The target is a DUF1433 domain-containing protein from Paenibacillus.

Target sequence: MNKDEDAELISKAKTTAVQYLKEKYKLDVEITYAKKMPTYVNSKIDLRGHVIGHEKQEFSISVDYTTQKASGLGINPELEKVLIQNGTYPNTQNHLDK

Starting nanobody, numbered sequentially along its chain: EVQLLESGGGEVQPGGSLRLSCAASGFTISTYLTSWYRQAPGKQREWVSVISASGSTLYAESVKGRFTISRDNAKNTLYLQMSSLRAEDTAVYYCTSLIFADLDHDRFKRYWGQGTLVTVKP

Structure prediction before any mutation:
């Protein structure tokens, strides 16, 4: 893959992550970091950012560019407080579905 | 019962490296967010890093580029690889996770390890 193809994959991964965070967690976010490893390492793009208007509410997330699936939301303490208050803390939703 | 046990702390020279471990029991660390915190003498406990179920990571600005969080799911163990250590990194380091403890009451409980001391000599 060349640099133009990597840039396209990264751009699409950003869109996927923003949509996922809005739909699942009701967060409006800005992506400020993206990293793609060489294809032989993995098929994931690592993304980081924050909630719009709340730069201290930081997250990380991965997008698999072969499936366009987002997964693995990581959060810092400021964002953790928000998700706990909203009842959307990542692992508690799986717990409640039982 | 849920337990978190840190190890790997010690004394190190500035610029040195250490690897901290946090052995988890009573839950599967790969299904929860797991984090490192630290507390320097006379200071409030501060967040250092977190790793998610998928392996996504996030770091406090003060440690970016020097510390790497990871885990070994087969050993149910969280790691913190620390490099380019500075005097300001001297602290007791704790691992932690927020685990849903009671489905009937929608309660969660944050579990902490006992801590492991890292001392970076001047």
């Amino acid at each position: 893959m060349n640099k133009d193809e990597d840039a396209e994959l990264i751009s699409k991964a950003k869109t996927t992550a923003v949509q996922y965070l809005k739909e699942k967690y009701k967060l409006d976010v800005e992506i400020t970091y993206a990293k793609k490893m060489p294809t032989y390492v993995n098929s994931k793009i690592d993304l980081r950012g924050h909630v719009i208007g709340h730069e201290k509410q930081e997250f990380s997330i991965s997008v698999d560019y072969t499936t366009q699936k987002a997964s693995g939301l990581g959060i810092n303490p400021e964002l953790e407080k928000v998700l706990i208050q909203n009842g959307t803390y990542p692992n508690t939703q799986n717990h409640l579905d039982k | 019962e849920v337990q978190l046990l840190e190890s790997g702390g010690g004394e190190v020279q500035p610029g040195g490296s250490l690897r901290l471990s946090c052995a988890a029991s009573g839950f599967t660390i790969s299904t929860y967010l797991t984090s490192w915190y630290r507390q320097a003498p006379g200071k409030q406990r501060e967040w250092v890093s977190v790793i998610s179920a998928s392996g996504s990571t996030l770091y406090a600005e003060s440690v970016k580029g020097r510390f790497t969080i990871s885990r070994d799911n087969a050993k149910n163990t969280l790691y913190l690889q620390m490099s380019s250590l500075r005097a300001e990194d001297t602290a007791v380091y704790y691992c932690t996770s927020l685990i849903f403890a009671d489905l009937d009451h929608d309660r969660f409980k944050r579990y902490w390890g006992q801590g492991t001391l890292v001392t970076v000599k001047p």

All structures and effects described here are computed, and none has been confirmed by experiment.

L103P with F108L versus the starting design: the advantage in predicted binding goes to the variant. In CDR3, Phe108 has no stable partner, whereas Leu108 rests against target Tyr89; Pro103 gives up the contact Leu103 makes with target His95. Elsewhere, binder Leu33 reaches target Pro90 and binder Ser54 loses some contact with target Gly72. A better nonpolar fit around Tyr89 may explain the gain, though proline could also stiffen the loop. Both changes are kept, and this variant becomes the reference, the design to beat.

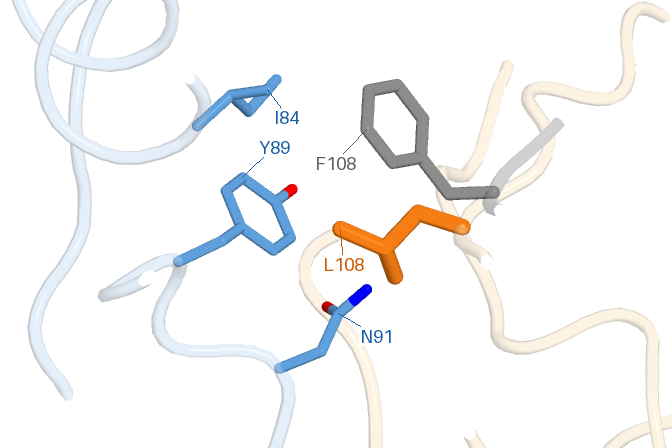
F108L near target Ile84, Tyr89 and Asn91, with the old side chain gray, the new one orange and target residues blue. In every panel, a dashed line is a polar contact in that particular model; some don't hold up in repeat predictions, and the text doesn't count them.

Introduce Y32A and D104P, and what you get is a steep decline in predicted binding. In the reference, Tyr32 of CDR1 lies against target Asn91 and Asp104 of CDR3 grazes target Lys98. The variant cannot be placed reliably on the target. Either the lost ring or a loop constrained by proline could be responsible.

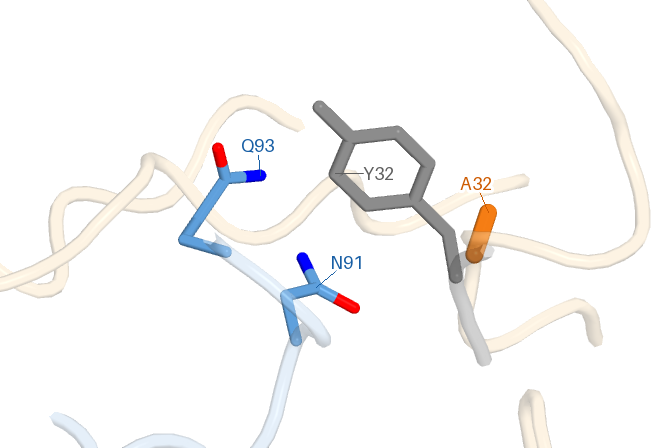
Y32A laid onto the reference pose, beside target Asn91 and Gln93.

Introducing T57I into the binder lowers its predicted affinity. This CDR2 residue hydrogen-bonds to target Ser60 through its backbone, and isoleucine preserves that bond. Its neighbour Ser56, however, loses its own bond to Ser60. That loss may outweigh the contacts gained elsewhere, which include a backbone hydrogen bond from binder Thr31 to target Asn91.

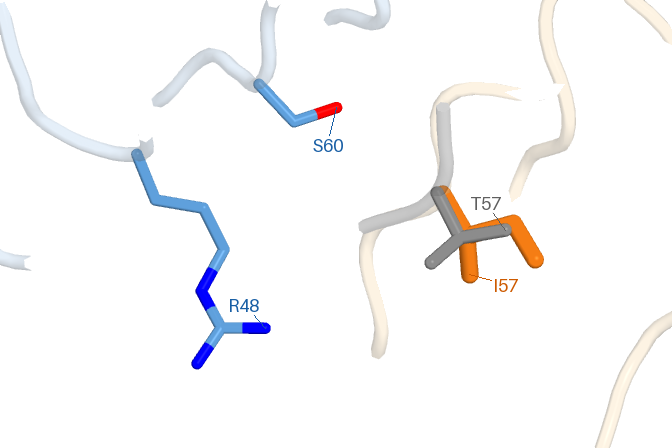
T57I beside target Arg48 and Ser60.

L58Q versus the reference: predicted binding favors the reference by a wide margin. Leu58 in CDR2 sits against target Glu58, Phe59, Ile75 and Asn76, and with glutamine no dependable binding mode emerges. A polar amide is probably a poor match for the nonpolar part of this patch.

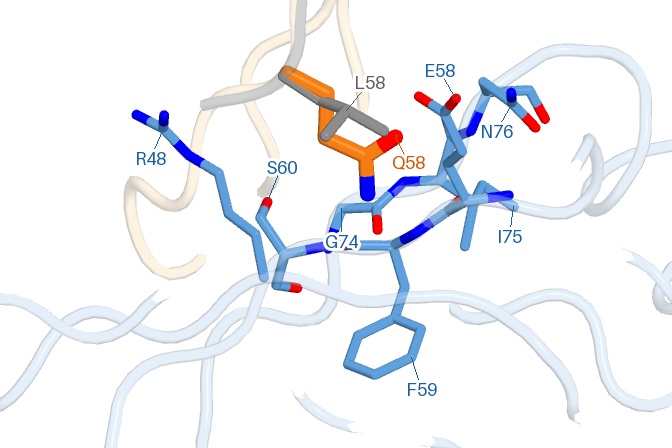
L58Q laid onto the reference pose, among target Glu58, Phe59, Ile75 and Asn76.

Make S56V and I99V together, and the result is a large drop in modelled binding. Ser56 in CDR2 hydrogen-bonds to target Ser60 and the backbone of target Gly72, while Ile99 in CDR3 has no lasting contact. The variant's placement is uncertain. Valine lacks the hydroxyl for those bonds, making S56V the likelier cause, although neither change is tested alone.

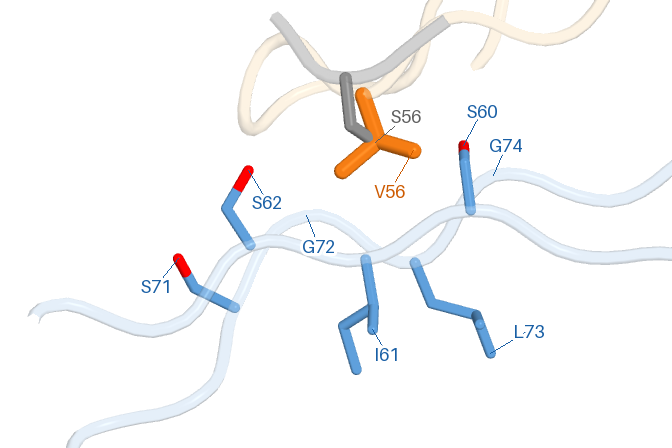
S56V laid onto the reference pose, near target Ser60 and Gly72.

Introducing V50A sharply reduces the binder's expected affinity. Val50 in CDR2 only brushes target Ile75, yet alanine leaves no convincing complex. So light a contact does not explain the loss; valine may instead support the binder residues around it.

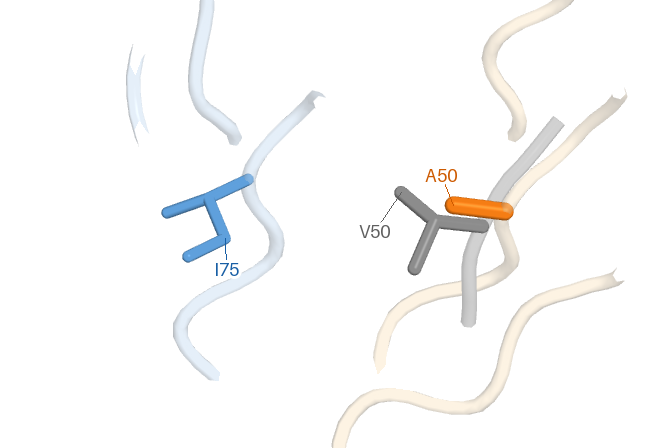
V50A beside target Ile75.

S56Q with L58N versus the reference: a large predicted advantage to the reference. Glutamine replaces the compact serine bonded to target Ser60 and Gly72, and asparagine puts an amide where leucine meets target Phe59 and Ile75. The variant has no well-defined position on the target, and either CDR2 change could account for that.

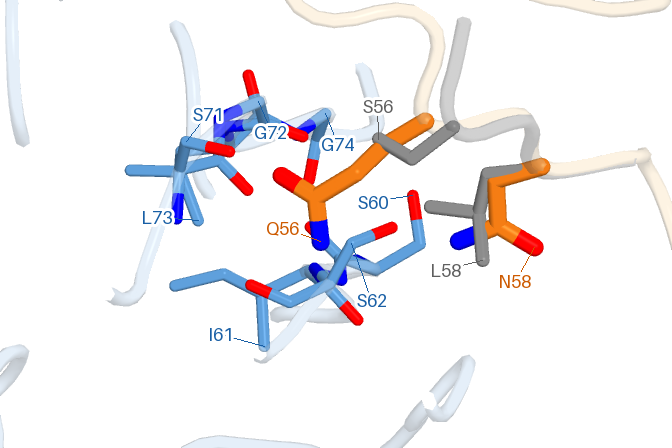
The S56Q and L58N variant laid onto the reference pose, near target Ser60, Ile61 and Gly72.

Introduce L98H and L108F, and computed binding falls heavily. Leu98 in CDR3 leans on target Ile84 and Tyr89, with a backbone hydrogen bond to target Asn91, and binder Leu108 also meets Tyr89. No trustworthy arrangement survives the changes. Histidine may be too polar for this hydrophobic surface, but its effect cannot be separated from the return to Phe108.

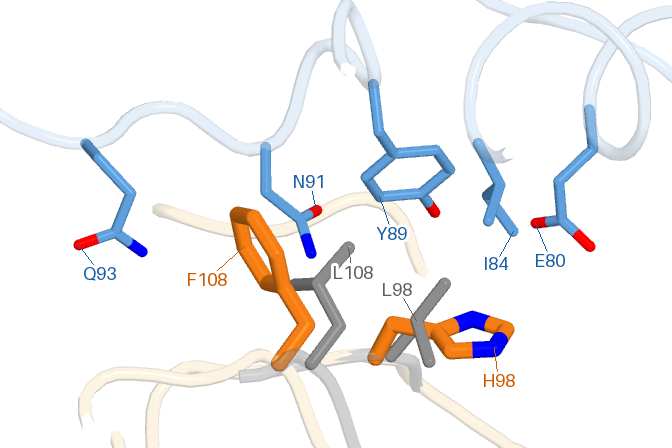
L98H and L108F laid onto the reference pose, near target Glu80, Ile84 and Tyr89.

Introducing I99R and L108F into CDR3 greatly lowers predicted affinity. Ile99 has no regular target partner, Leu108 touches target Tyr89, and the variant's contacts are unresolved. The starting design forms a modelled complex with Phe108, which suggests that the charged arginine adds to the damage, perhaps by disturbing the loop.

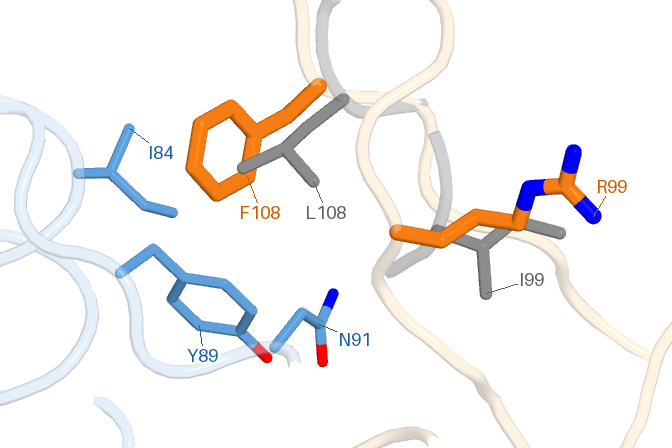
L108F and I99R laid onto the reference pose, near target Ile84, Tyr89 and Asn91.

Y59F versus the reference: predicted binding favors the variant. The change removes a hydroxyl from the CDR2 ring next to binder Leu58. Neither tyrosine nor phenylalanine consistently touches the target, so the contacts offer no explanation. Phe59 is carried forward in the new reference.

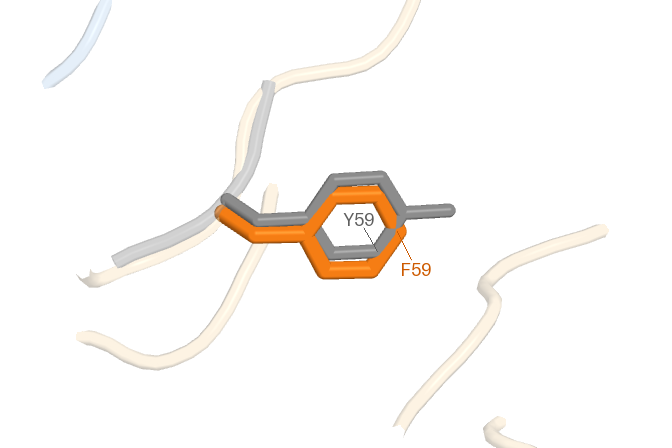
Y59F, with no target residue close enough to be drawn.

Combine L58I with L98Y, and what you get is much weaker predicted binding. Ile58 still meets target Phe59, Ser60 and Ile75, but loses the contacts that Leu58 makes with target Arg48, Glu58 and Asn76. Tyr98 retains target Ile84 and Tyr89 as partners. Isoleucine branches closer to the backbone and may fit less well, though the bulkier tyrosine could also contribute.

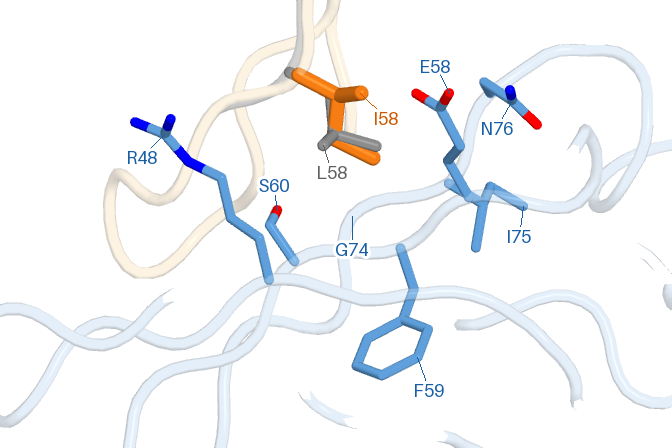
L58I among target Arg48, Glu58, Phe59, Ser60, Ile75 and Asn76.

Introducing S56L and L98D cuts the binder's computed affinity severely. Leucine cannot reproduce the hydroxyl bonds of Ser56 to target Ser60 and Gly72, and aspartate brings a charge to where Leu98 covers target Ile84 and Tyr89. Both are plausible reasons why the variant finds no credible fit.

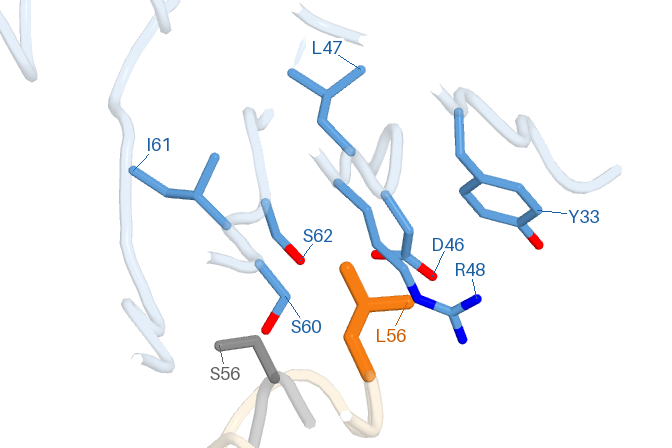
S56L near target Arg48, Ser60, Ile61 and Ser62.

L33S versus the reference: the reference is far ahead in predicted binding. Leu33 in CDR1 spans target Ile75 and Tyr89, linking the patch under CDR2 with the one under CDR3. With serine, the complex is no longer predicted with confidence. The small polar side chain presumably leaves that nonpolar surface uncovered.

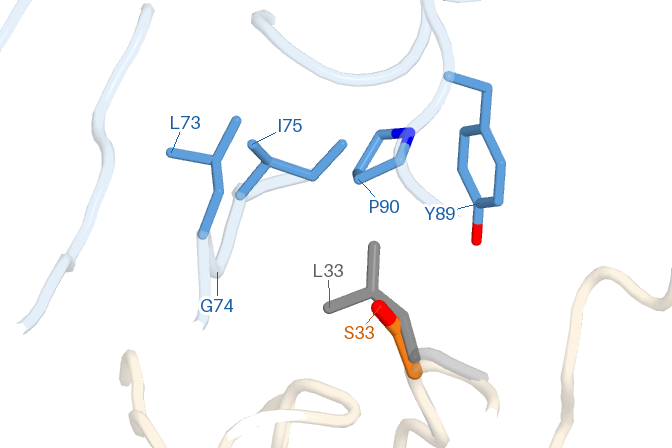
L33S laid onto the reference pose, beside target Ile75, Tyr89 and Pro90.

Introduce L58A, and the result is a major decline in expected binding. Leu58 contacts target Arg48, Glu58, Phe59, Ser60, Ile75 and Asn76, whereas the alanine variant has no reliable placement. A methyl group is probably too short to fill this site. Together with the other substitutions here, this suggests that leucine's size and shape matter along with its hydrophobicity.

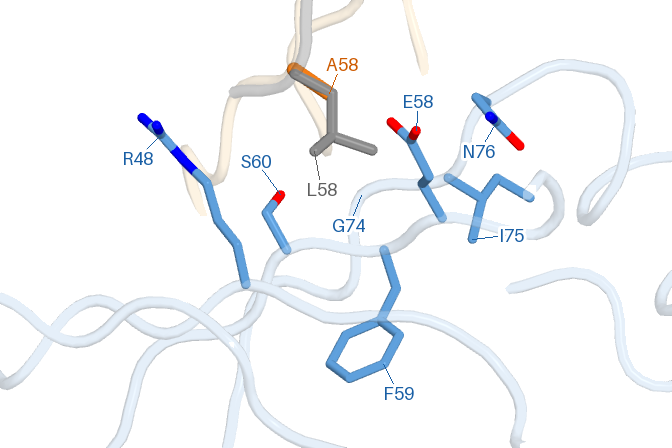
L58A laid onto the reference pose, among target Arg48, Phe59, Ile75 and Asn76.

Introducing T31S and L108N strongly lowers modelled affinity. Thr31 in CDR1 only skims target Asn91 and Thr92, while binder Leu108 lies against target Tyr89. How the variant would sit is unclear. Placing an amide against that ring seems the costlier change, but the pairing leaves this open.

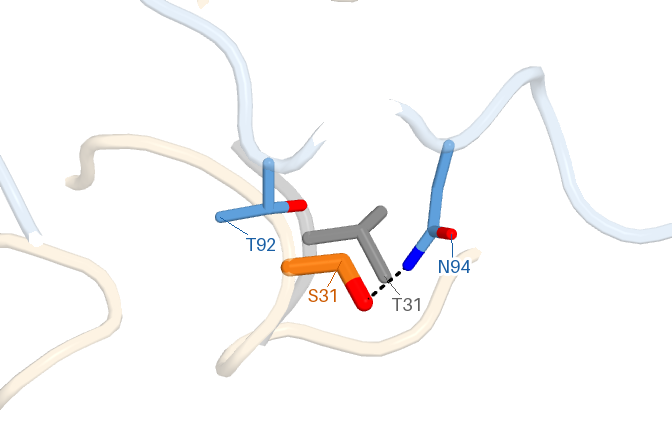
T31S beside target Thr92 and Asn94.

F100E versus the reference: the predicted advantage lies with the reference. Phe100 in CDR3 rests on target Asn91, while Glu100 contacts target His95 instead. The flexible, charged side chain appears to be a poor substitute for a broad ring against Asn91.

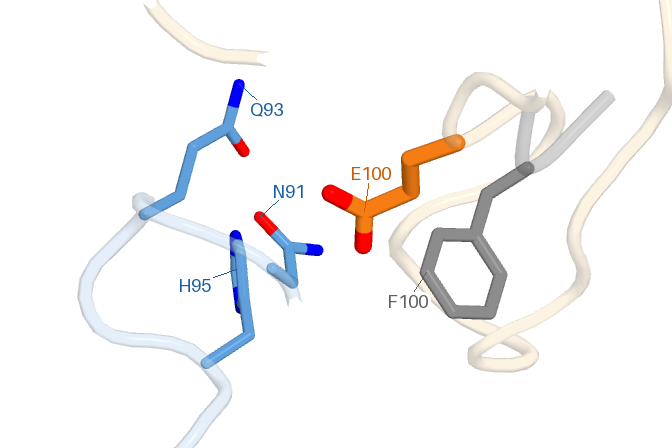
F100E near target Asn91, Gln93 and His95.

Introduce F100Y and D106G, and what you get is an improvement in predicted binding. Tyr100 keeps the ring contact with target Asn91, and position 106, also in CDR3, has no persistent partner before or after. These contacts do not reveal the source of the gain, which could be the added hydroxyl, the removed charge or a more flexible loop. Both changes are kept.

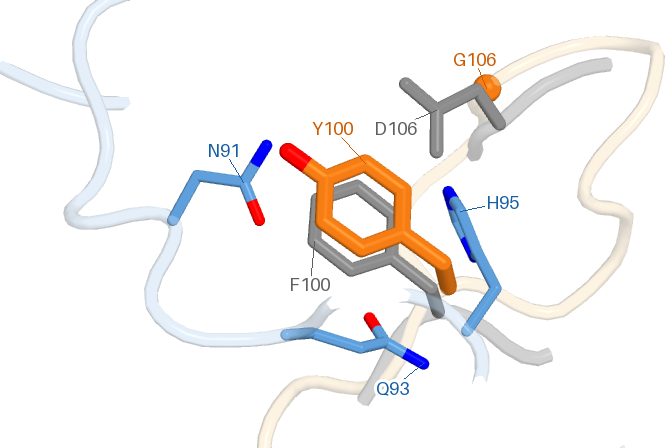
F100Y and D106G, with target Asn91, Gln93 and His95.

This last variant is the best overall, combining Y59F, F100Y, L103P, D106G and F108L. Its predicted binding is far better than that of the starting design, and its interface is modelled with moderate confidence.

Final sequence: EVQLLESGGGEVQPGGSLRLSCAASGFTISTYLTSWYRQAPGKQREWVSVISASGSTLFAESVKGRFTISRDNAKNTLYLQMSSLRAEDTAVYYCTSLIYADPDHGRLKRYWGQGTLVTVKP

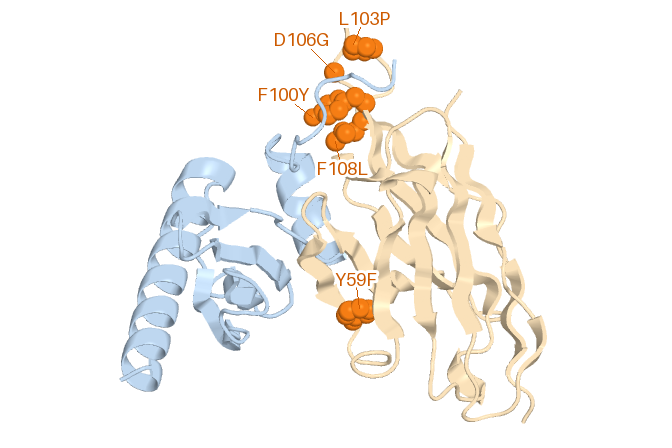
The whole final complex, with the target pale blue, the binder pale orange and side chains that differ from the start as orange spheres.

Against this target, the predictions favor a binder built around leucines at positions 33, 58, 98 and 108. Leu58 fills the site around target Phe59 and Ile75, Leu33 bridges target Ile75, Tyr89 and Pro90, and Leu98 and Leu108 converge on Tyr89. Single changes support the need for Leu33 and Leu58, while the case for the other two rests on paired changes.

Around this core, the favored binder has serines at 52, 54 and 56 that hydrogen-bond to the backbone of target Gly72, with binder Ser56 and Thr57 also bonding to target Ser60. It keeps valine at 50, phenylalanine at 59 and an aromatic ring at 100 against target Asn91. Framework Trp47 lies on target Asn76 and Pro77, and binder Arg110 forms a salt bridge with target Glu80, although these two, like Ser52 and Ser54, are never varied.

The predictions argue against shrinking the core leucines or making them polar, and against alanine at 50, isoleucine at 57 or glutamate at 100. With less certainty, because the changes come in pairs, they also disfavor removing the Tyr32 ring, placing rings at 98 or 108, and using anything larger than serine at 56.